# Tuning a minibinder against a bacterial CHRD domain

The target is a bacterial CHRD domain-containing protein: MKKTLLIAAMLTFGAGQALAAAHFFSADASVNSNGALVVSFDEAGVGNATVLESLTAQGTAVYACINHGGKNPSASNKTTVTGAVRADGTFPATKNGRVRGSLEAGPPDEGNFACPSGQDLIIACVRYTDVLLTDLTNGVSIVPTGTFSRNFFSIPGSCPN

The starting design is a 68-residue minibinder: MIELYYRGPGYFFFRYRDPEGLWRVIQVPSPSASPEDLARAERIKARLEAYFAEHPDFEVLDLAPLLQ

Predicted complex (target, then binder):
Amino acid sequence: MKKTLLIAAMLTFGAGQALAAAHFFSADASVNSNGALVVSFDEAGVGNATVLESLTAQGTAVYACINHGGKNPSASNKTTVTGAVRADGTFPATKNGRVRGSLEAGPPDEGNFACPSGQDLIIACVRYTDVLLTDLTNGVSIVPTGTFSRNFFSIPGSCPN
Amino acid sequence: MIELYYRGPGYFFFRYRDPEGLWRVIQVPSPSASPEDLARAERIKARLEAYFAEHPDFEVLDLAPLLQ
Repeated sequence: MKKTLLIAAMLTFGAGQALAAAHFFSADASVNSNGALVVSFDEAGVGNATVLESLTAQGTAVYACINHGGKNPSASNKTTVTGAVRADGTFPATKNGRVRGSLEAGPPDEGNFACPSGQDLIIACVRYTDVLLTDLTNGVSIVPTGTFSRNFFSIPGSCPN
Repeated sequence: MIELYYRGPGYFFFRYRDPEGLWRVIQVPSPSASPEDLARAERIKARLEAYFAEHPDFEVLDLAPLLQ
């Protein structure tokens, strides 16, 4: 008997890998007004269980000080922070084994950087790299697409206009 | 210690320190922050606090059953 007939019999059980195989349809990245990375996702094949999703990235944020009511932060009163960011979350599946949601991670904390009296701390810009969304329950991942940076204020040499 | 907040629409956030001393966030979906939703979130916070006290080296997968 040819090996092809055995392969055809396996196809008779219809996409068996799709019955229990989790997979992402999409993951779309953006940066919100607080400078956090937001990933919205659409996943199928998770069954009827709640899934644990994890968003990881490296974040770089430029923090600066601005006078009350000012429009331009000081180029010399700033700090750049780089660090890992992570968010995890639980998401119940619908009856069709579909899960949709979003995770918000970062920005990296400004640490000990502080502004003098009369000035406000602001985030001037932020960037995210190595962005990965992982379904920890089912062991699958996706590299999100979309927007991974945002500029709130211009600082020459640090934050583009 | 766990900081609990709601960022609407959609999620309660549990900000915590992981075993390596880094700040992390867990999100739990909630369509609102009604008194019933807040009570549920406070129960989750209490379960997480009790678990952290007993398991200082936890992994995030260990937390998943506590988030109901």

The site consists mostly of β-strands. The binder's third strand pairs with the target backbone at Asp88 and Thr90. Its first two strands face target Glu104, while its second helix rests against target Leu52 and Leu136.

All structures and effects on binding here are computed, not measured. Each round modifies the baseline, the best design so far.

## Round 1

Problem: Would the V28Q/L61Y variant bind more weakly than the baseline, or more strongly?

Solution: Far more weakly, the prediction says. Binder Val28 grazes target Thr90, and binder Leu61 rests on target Leu52 and Leu136. The variant has no reliable pose, and neither substitution can be blamed alone.

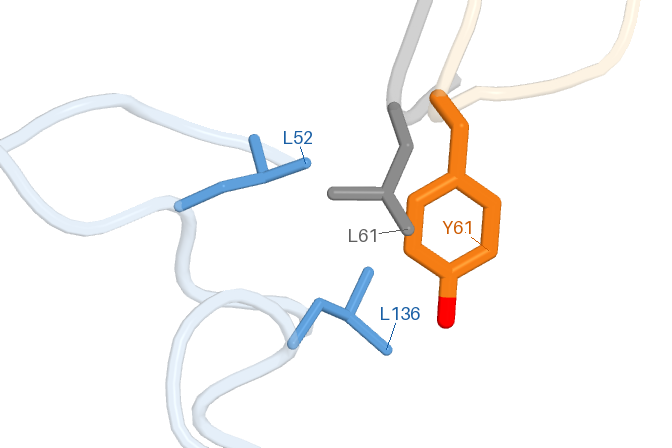
L61Y beside target Leu52 and Leu136, with the old side chain gray, the new one orange and target residues blue. The close-ups each come from a single predicted structure, whose polar contacts are dashed; the text goes by what most predictions agree on, which may be fewer bonds.

## Round 2

Problem: Would L61E with A64F hurt binding?

Solution: No, the pair is predicted to help, and both enter the baseline. On the second helix, Ala64 only brushes target Leu52, whereas Phe64 covers target Thr50, Val51, Leu52 and Thr90. Glu61 keeps target Leu136 but loses Leu52. The ring plausibly buries more nonpolar surface, though the two effects are not separated.

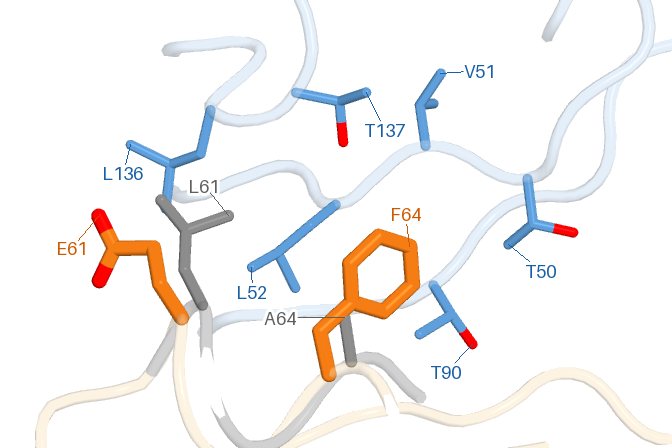
A64F and L61E with target Thr50, Val51, Leu52, Thr90 and Leu136.

## Round 3

Problem: Before Y11H and P29T go on an order sheet, do they cost any binding?

Solution: Yes, predicted binding suffers badly. Tyr11, on the second strand, touches target Phe91 and hydrogen-bonds to the Ser102 backbone; His11 makes no lasting contact. Binder Thr29 gains a backbone bond to target Thr90, which may not offset that loss.

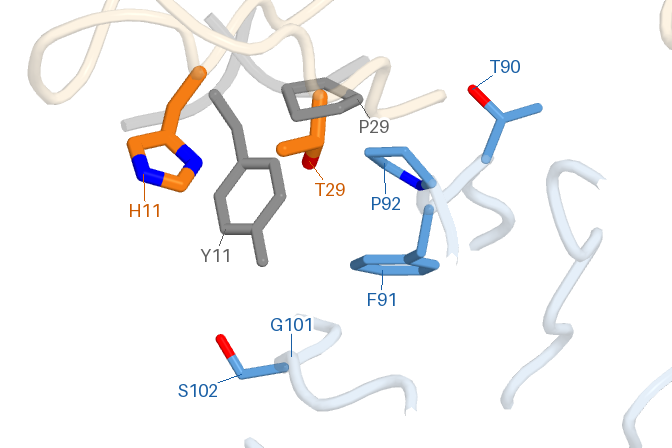
P29T and Y11H with target Thr90, Phe91, Pro92 and Ser102.

## Round 4

Problem: True or false: I26W would favor binding.

Solution: False; a large loss is predicted. Ile26, on the pairing strand, only skims target Asp88. With tryptophan, no convincing complex emerges, perhaps because the ring is too bulky.

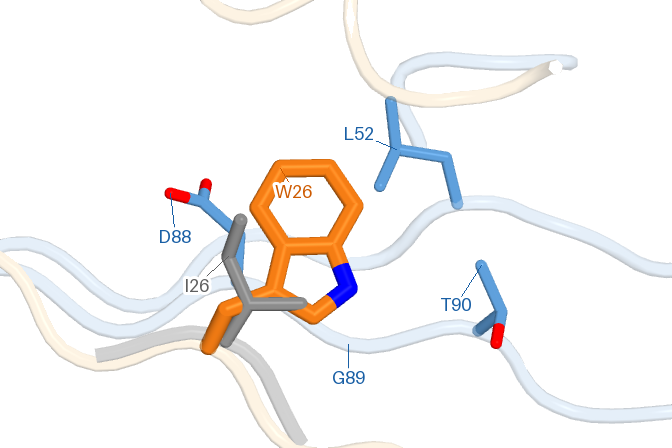
I26W with target Leu52, Asp88, Gly89 and Thr90.

## Round 5

Problem: Would R24D weaken binding or strengthen it?

Solution: It is expected to weaken it greatly. Both side chains lie against target Arg86, so the contacts do not explain the result. Offering an opposite charge is no guarantee of a gain.

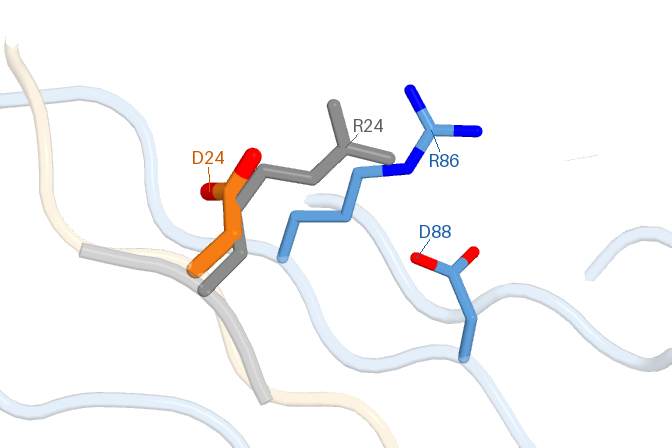
R24D with target Arg86 and Asp88.

## Round 6

Problem: Would F64Y hurt how the binder sticks?

Solution: Yes, it is predicted to hurt severely. Phe64 sits on the patch around target Leu52, while the tyrosine variant cannot be placed reliably. Burying the added hydroxyl may be costly.

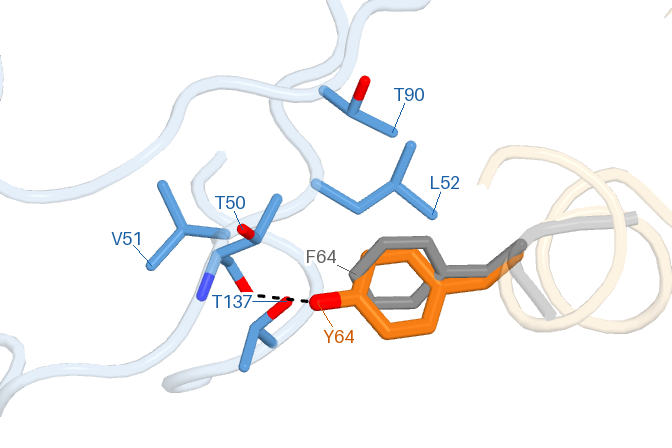
F64Y with target Thr50, Val51, Leu52 and Thr90.

## Round 7

Problem: Does binding suffer with Y11P and V25I?

Solution: Yes, modelled binding falls. Ile25 keeps valine's backbone bond to target Asp88, but Pro11 loses tyrosine's contacts with target Phe91 and Ser102. Proline generally suits strands poorly, though either substitution could contribute.

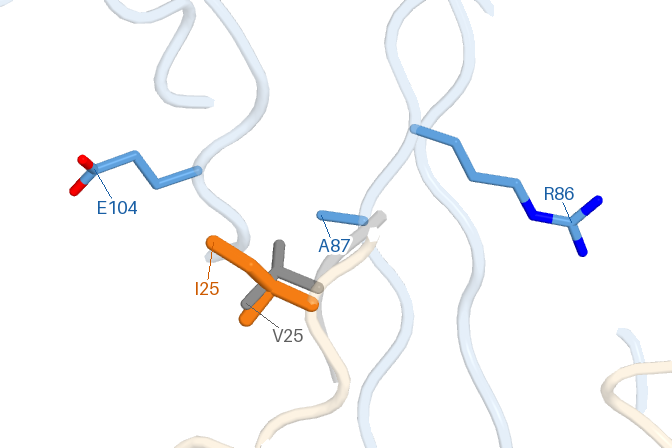
V25I with target Arg86, Ala87 and Glu104.

## Round 8

Problem: True or false: Q27H would improve on the baseline.

Solution: False; computed binding drops sharply. Gln27 pairs with the backbone of target Asp88 and Thr90, while its side chain touches Leu103 and hydrogen-bonds to the backbone of Ser102 and Glu104. Histidine yields no dependable pose, probably because it cannot match that amide's reach and geometry.

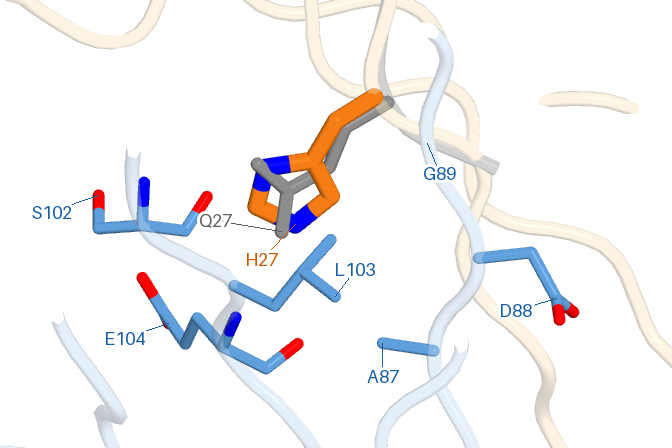
Q27H with target Asp88, Ser102, Leu103 and Glu104.

## Round 9

Problem: Would the R15N/V60Q variant bind more loosely or more tightly?

Solution: Much more loosely, by prediction. Binder Arg15 forms a salt bridge with target Asp109, and binder Val60 leans on target Asp88. The variant's placement is uncertain, leaving the cause unresolved.

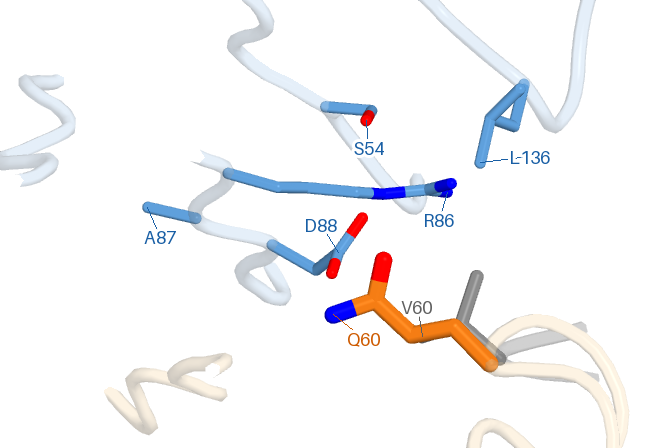
V60Q laid onto the earlier design's pose, with target Arg86, Asp88 and Leu136.

## Round 10

Problem: Would R7T with F64L harm binding?

Solution: Yes, a loss is predicted. On the first strand, Thr7 lacks arginine's salt bridge to target Glu104. Leu64 retains only target Thr90 from phenylalanine's patch. Both losses could matter.

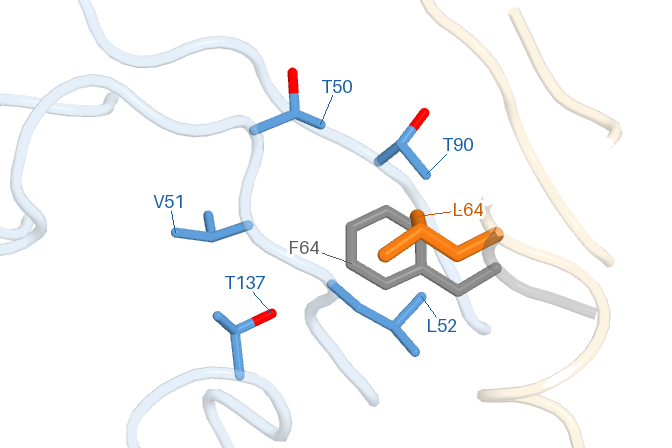
F64L with target Thr50, Val51, Leu52 and Thr90.

## Round 11

Problem: Before ordering F64R, should we expect a binding penalty?

Solution: Yes, a large one is predicted. Arg64 trades the ring's packing for hydrogen bonds to target Thr137 and the Thr50 backbone. Polar bonds seem a poor replacement for nonpolar contact here.

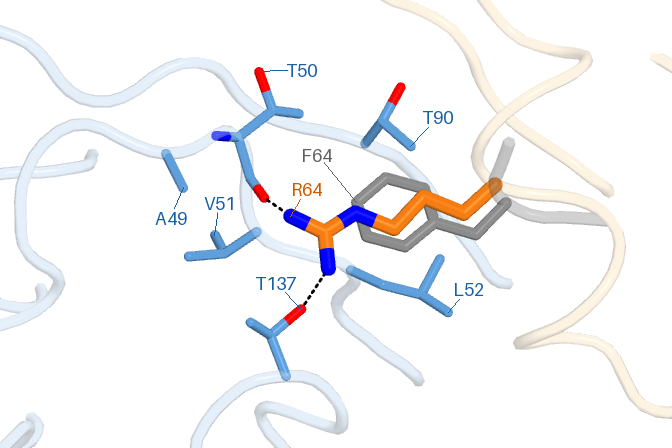
F64R with target Thr50, Leu52, Thr90 and Thr137.

## Round 12

Problem: True or false: P9N would favor binding.

Solution: False; predicted binding is about the same, and the baseline stays. Pro9 sits in a loop without a stable target contact, and Asn9 merely grazes target Glu104.

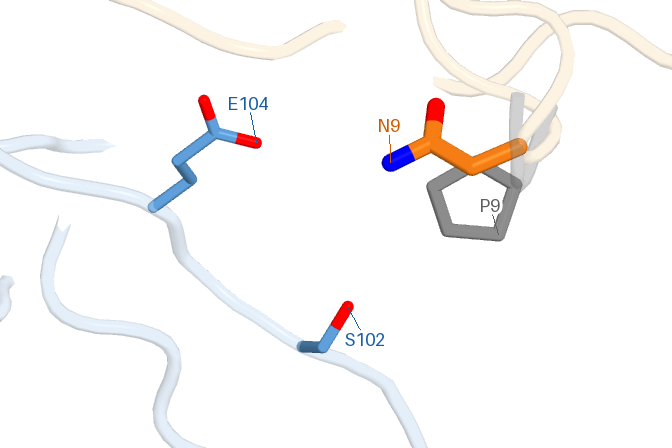
P9N with target Ser102 and Glu104.

## Round 13

Problem: Would Q27L make binding weaker or stronger?

Solution: Far weaker, as modelled, with no trustworthy pose. Leucine cannot make glutamine's side-chain bonds to the backbone of target Ser102 and Glu104, again suggesting that the amide matters.

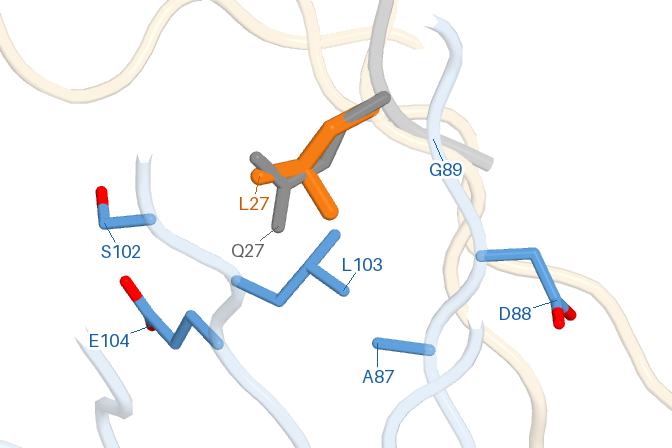
Q27L with target Asp88, Ser102, Leu103 and Glu104.

## Round 14

Problem: Would R7L with W23A hurt the binder's grip?

Solution: Yes, it is predicted to hurt badly. Leu7 loses the salt bridge to target Glu104. Ala23 gives up tryptophan's contact with target Asp109 and only brushes Arg86. Binder Tyr11 and Gln27 also lose hydrogen bonds, so the damage may spread.

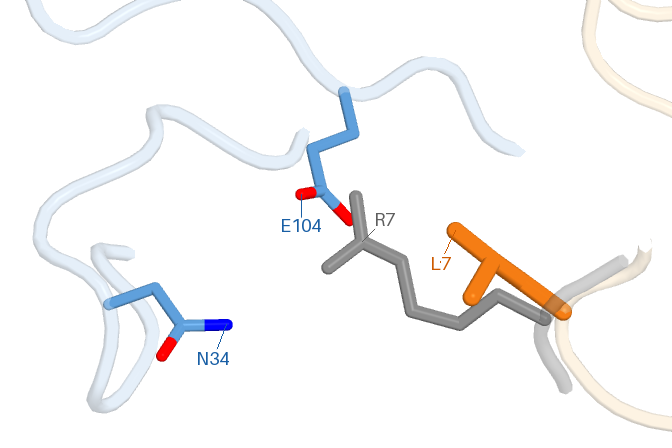
R7L with target Asn34 and Glu104.

## Round 15

Problem: Does V60P carry a binding cost?

Solution: Yes, a steep one is expected. The contact shifts from target Asp88 to Arg86. Proline lacks a backbone NH and may distort the binder's second helix.

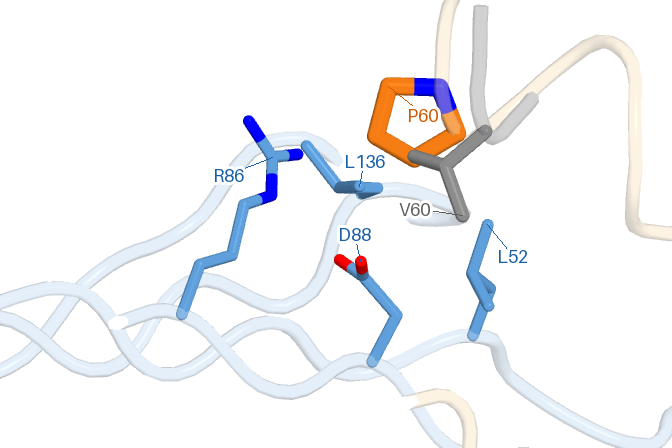
V60P with target Leu52, Arg86, Asp88 and Leu136.

## Round 16

Problem: True or false: F13H would favor binding.

Solution: True, by prediction, and His13 joins the baseline. On the second strand, Phe13 hardly reaches target Glu104, whereas histidine settles against it. A polar ring plausibly suits that carboxylate better.

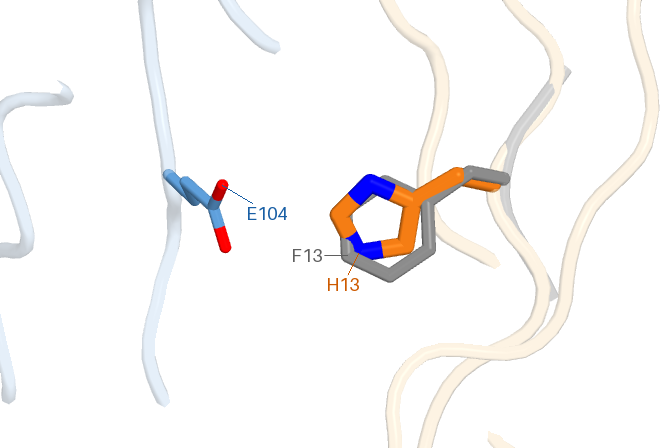
F13H with target Glu104.

## Round 17

Problem: Would V25L loosen binding or tighten it?

Solution: It is predicted to loosen it greatly. Leu25 keeps the backbone bond to target Asp88 and adds contact with Ala87, but binder Tyr11 loses its bond to target Ser102. The longer side chain may nudge the strands apart.

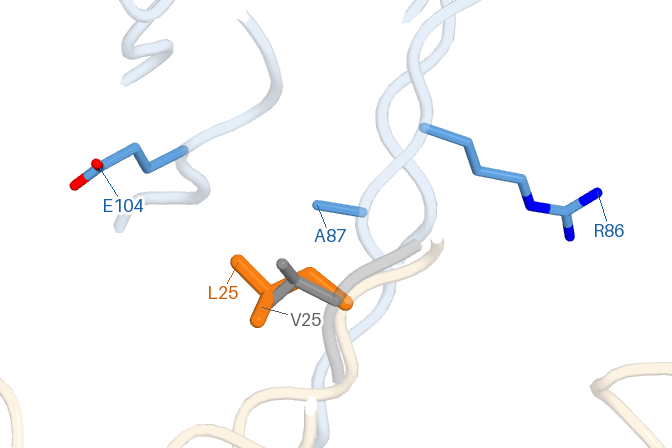
V25L with target Arg86, Ala87 and Glu104.

## Round 18

Problem: Would V28I hurt binding?

Solution: No, little effect is predicted, and the baseline keeps valine. Both residues just skim target Thr90, and contacts around the binder's second helix rearrange without a net gain.

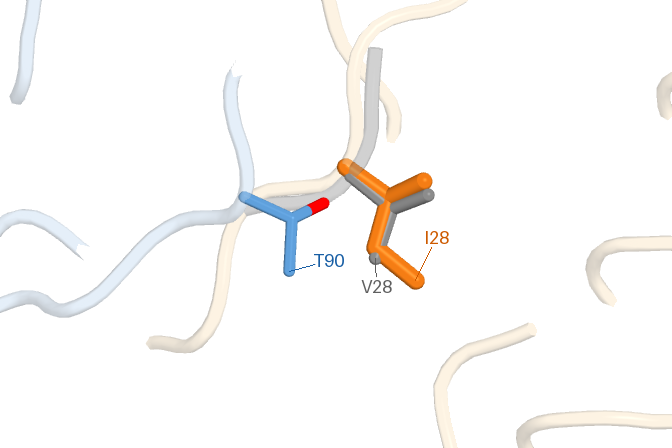
V28I with target Thr90.

## Round 19

Problem: Before W23R goes on an order sheet, does it harm binding?

Solution: No, it is predicted to help, and it is kept. On the third strand, Trp23 simply rests on target Asp109. Arg23 adds salt bridges to target Asp109 and Glu110 and a hydrogen bond to the Pro107 backbone, so positive charge appears to suit this acidic loop. Binder Arg17 also replaces Arg15 in bridging to target Asp109, and binder Arg24 gains a bridge to target Asp88.

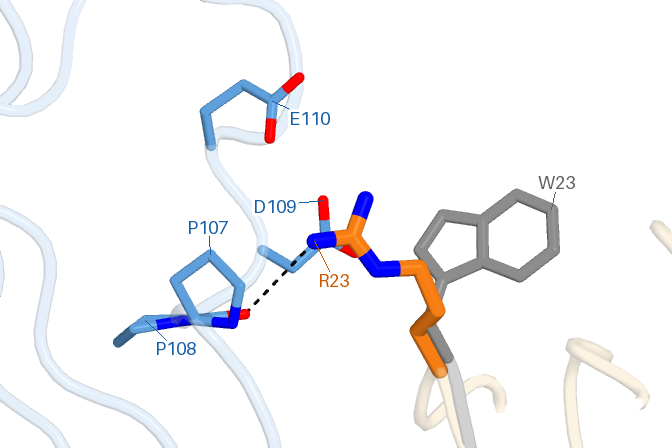
W23R with target Pro107, Pro108, Asp109 and Glu110.

## What this target wants

The best design carries F13H, W23R, L61E and A64F: MIELYYRGPGYFHFRYRDPEGLRRVIQVPSPSASPEDLARAERIKARLEAYFAEHPDFEVEDLFPLLQ

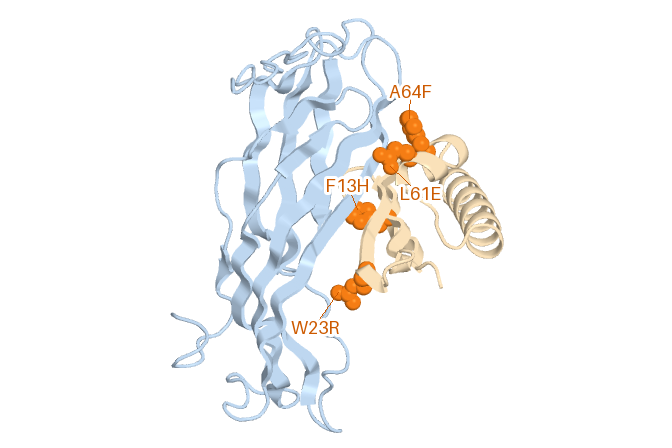
The final complex, with the target pale blue, the binder pale orange and side chains changed from the start as orange spheres.

Its interface is modelled confidently, and it is predicted to bind far better than the start.

The predictions favor a binder strand paired with target Arg86, Asp88 and Thr90, with a compact valine at binder position 25 and glutamine at 27 to reach the neighboring target strand. They favor phenylalanine at 64 over the target's Leu52 patch, and probably tyrosine at 11, although that position is only changed in pairs.

Near the target's acidic residues, they favor polar or positive partners: binder His13 and probably Arg7 at target Glu104, binder Arg23 at target Asp109 and Glu110, and binder Arg24 at target Asp88.

P9N and V28I appear tolerated. The predictions argue against aspartate at binder position 24, leucine at 25, tryptophan at 26, histidine or leucine at 27, proline at 60, and tyrosine or arginine at 64.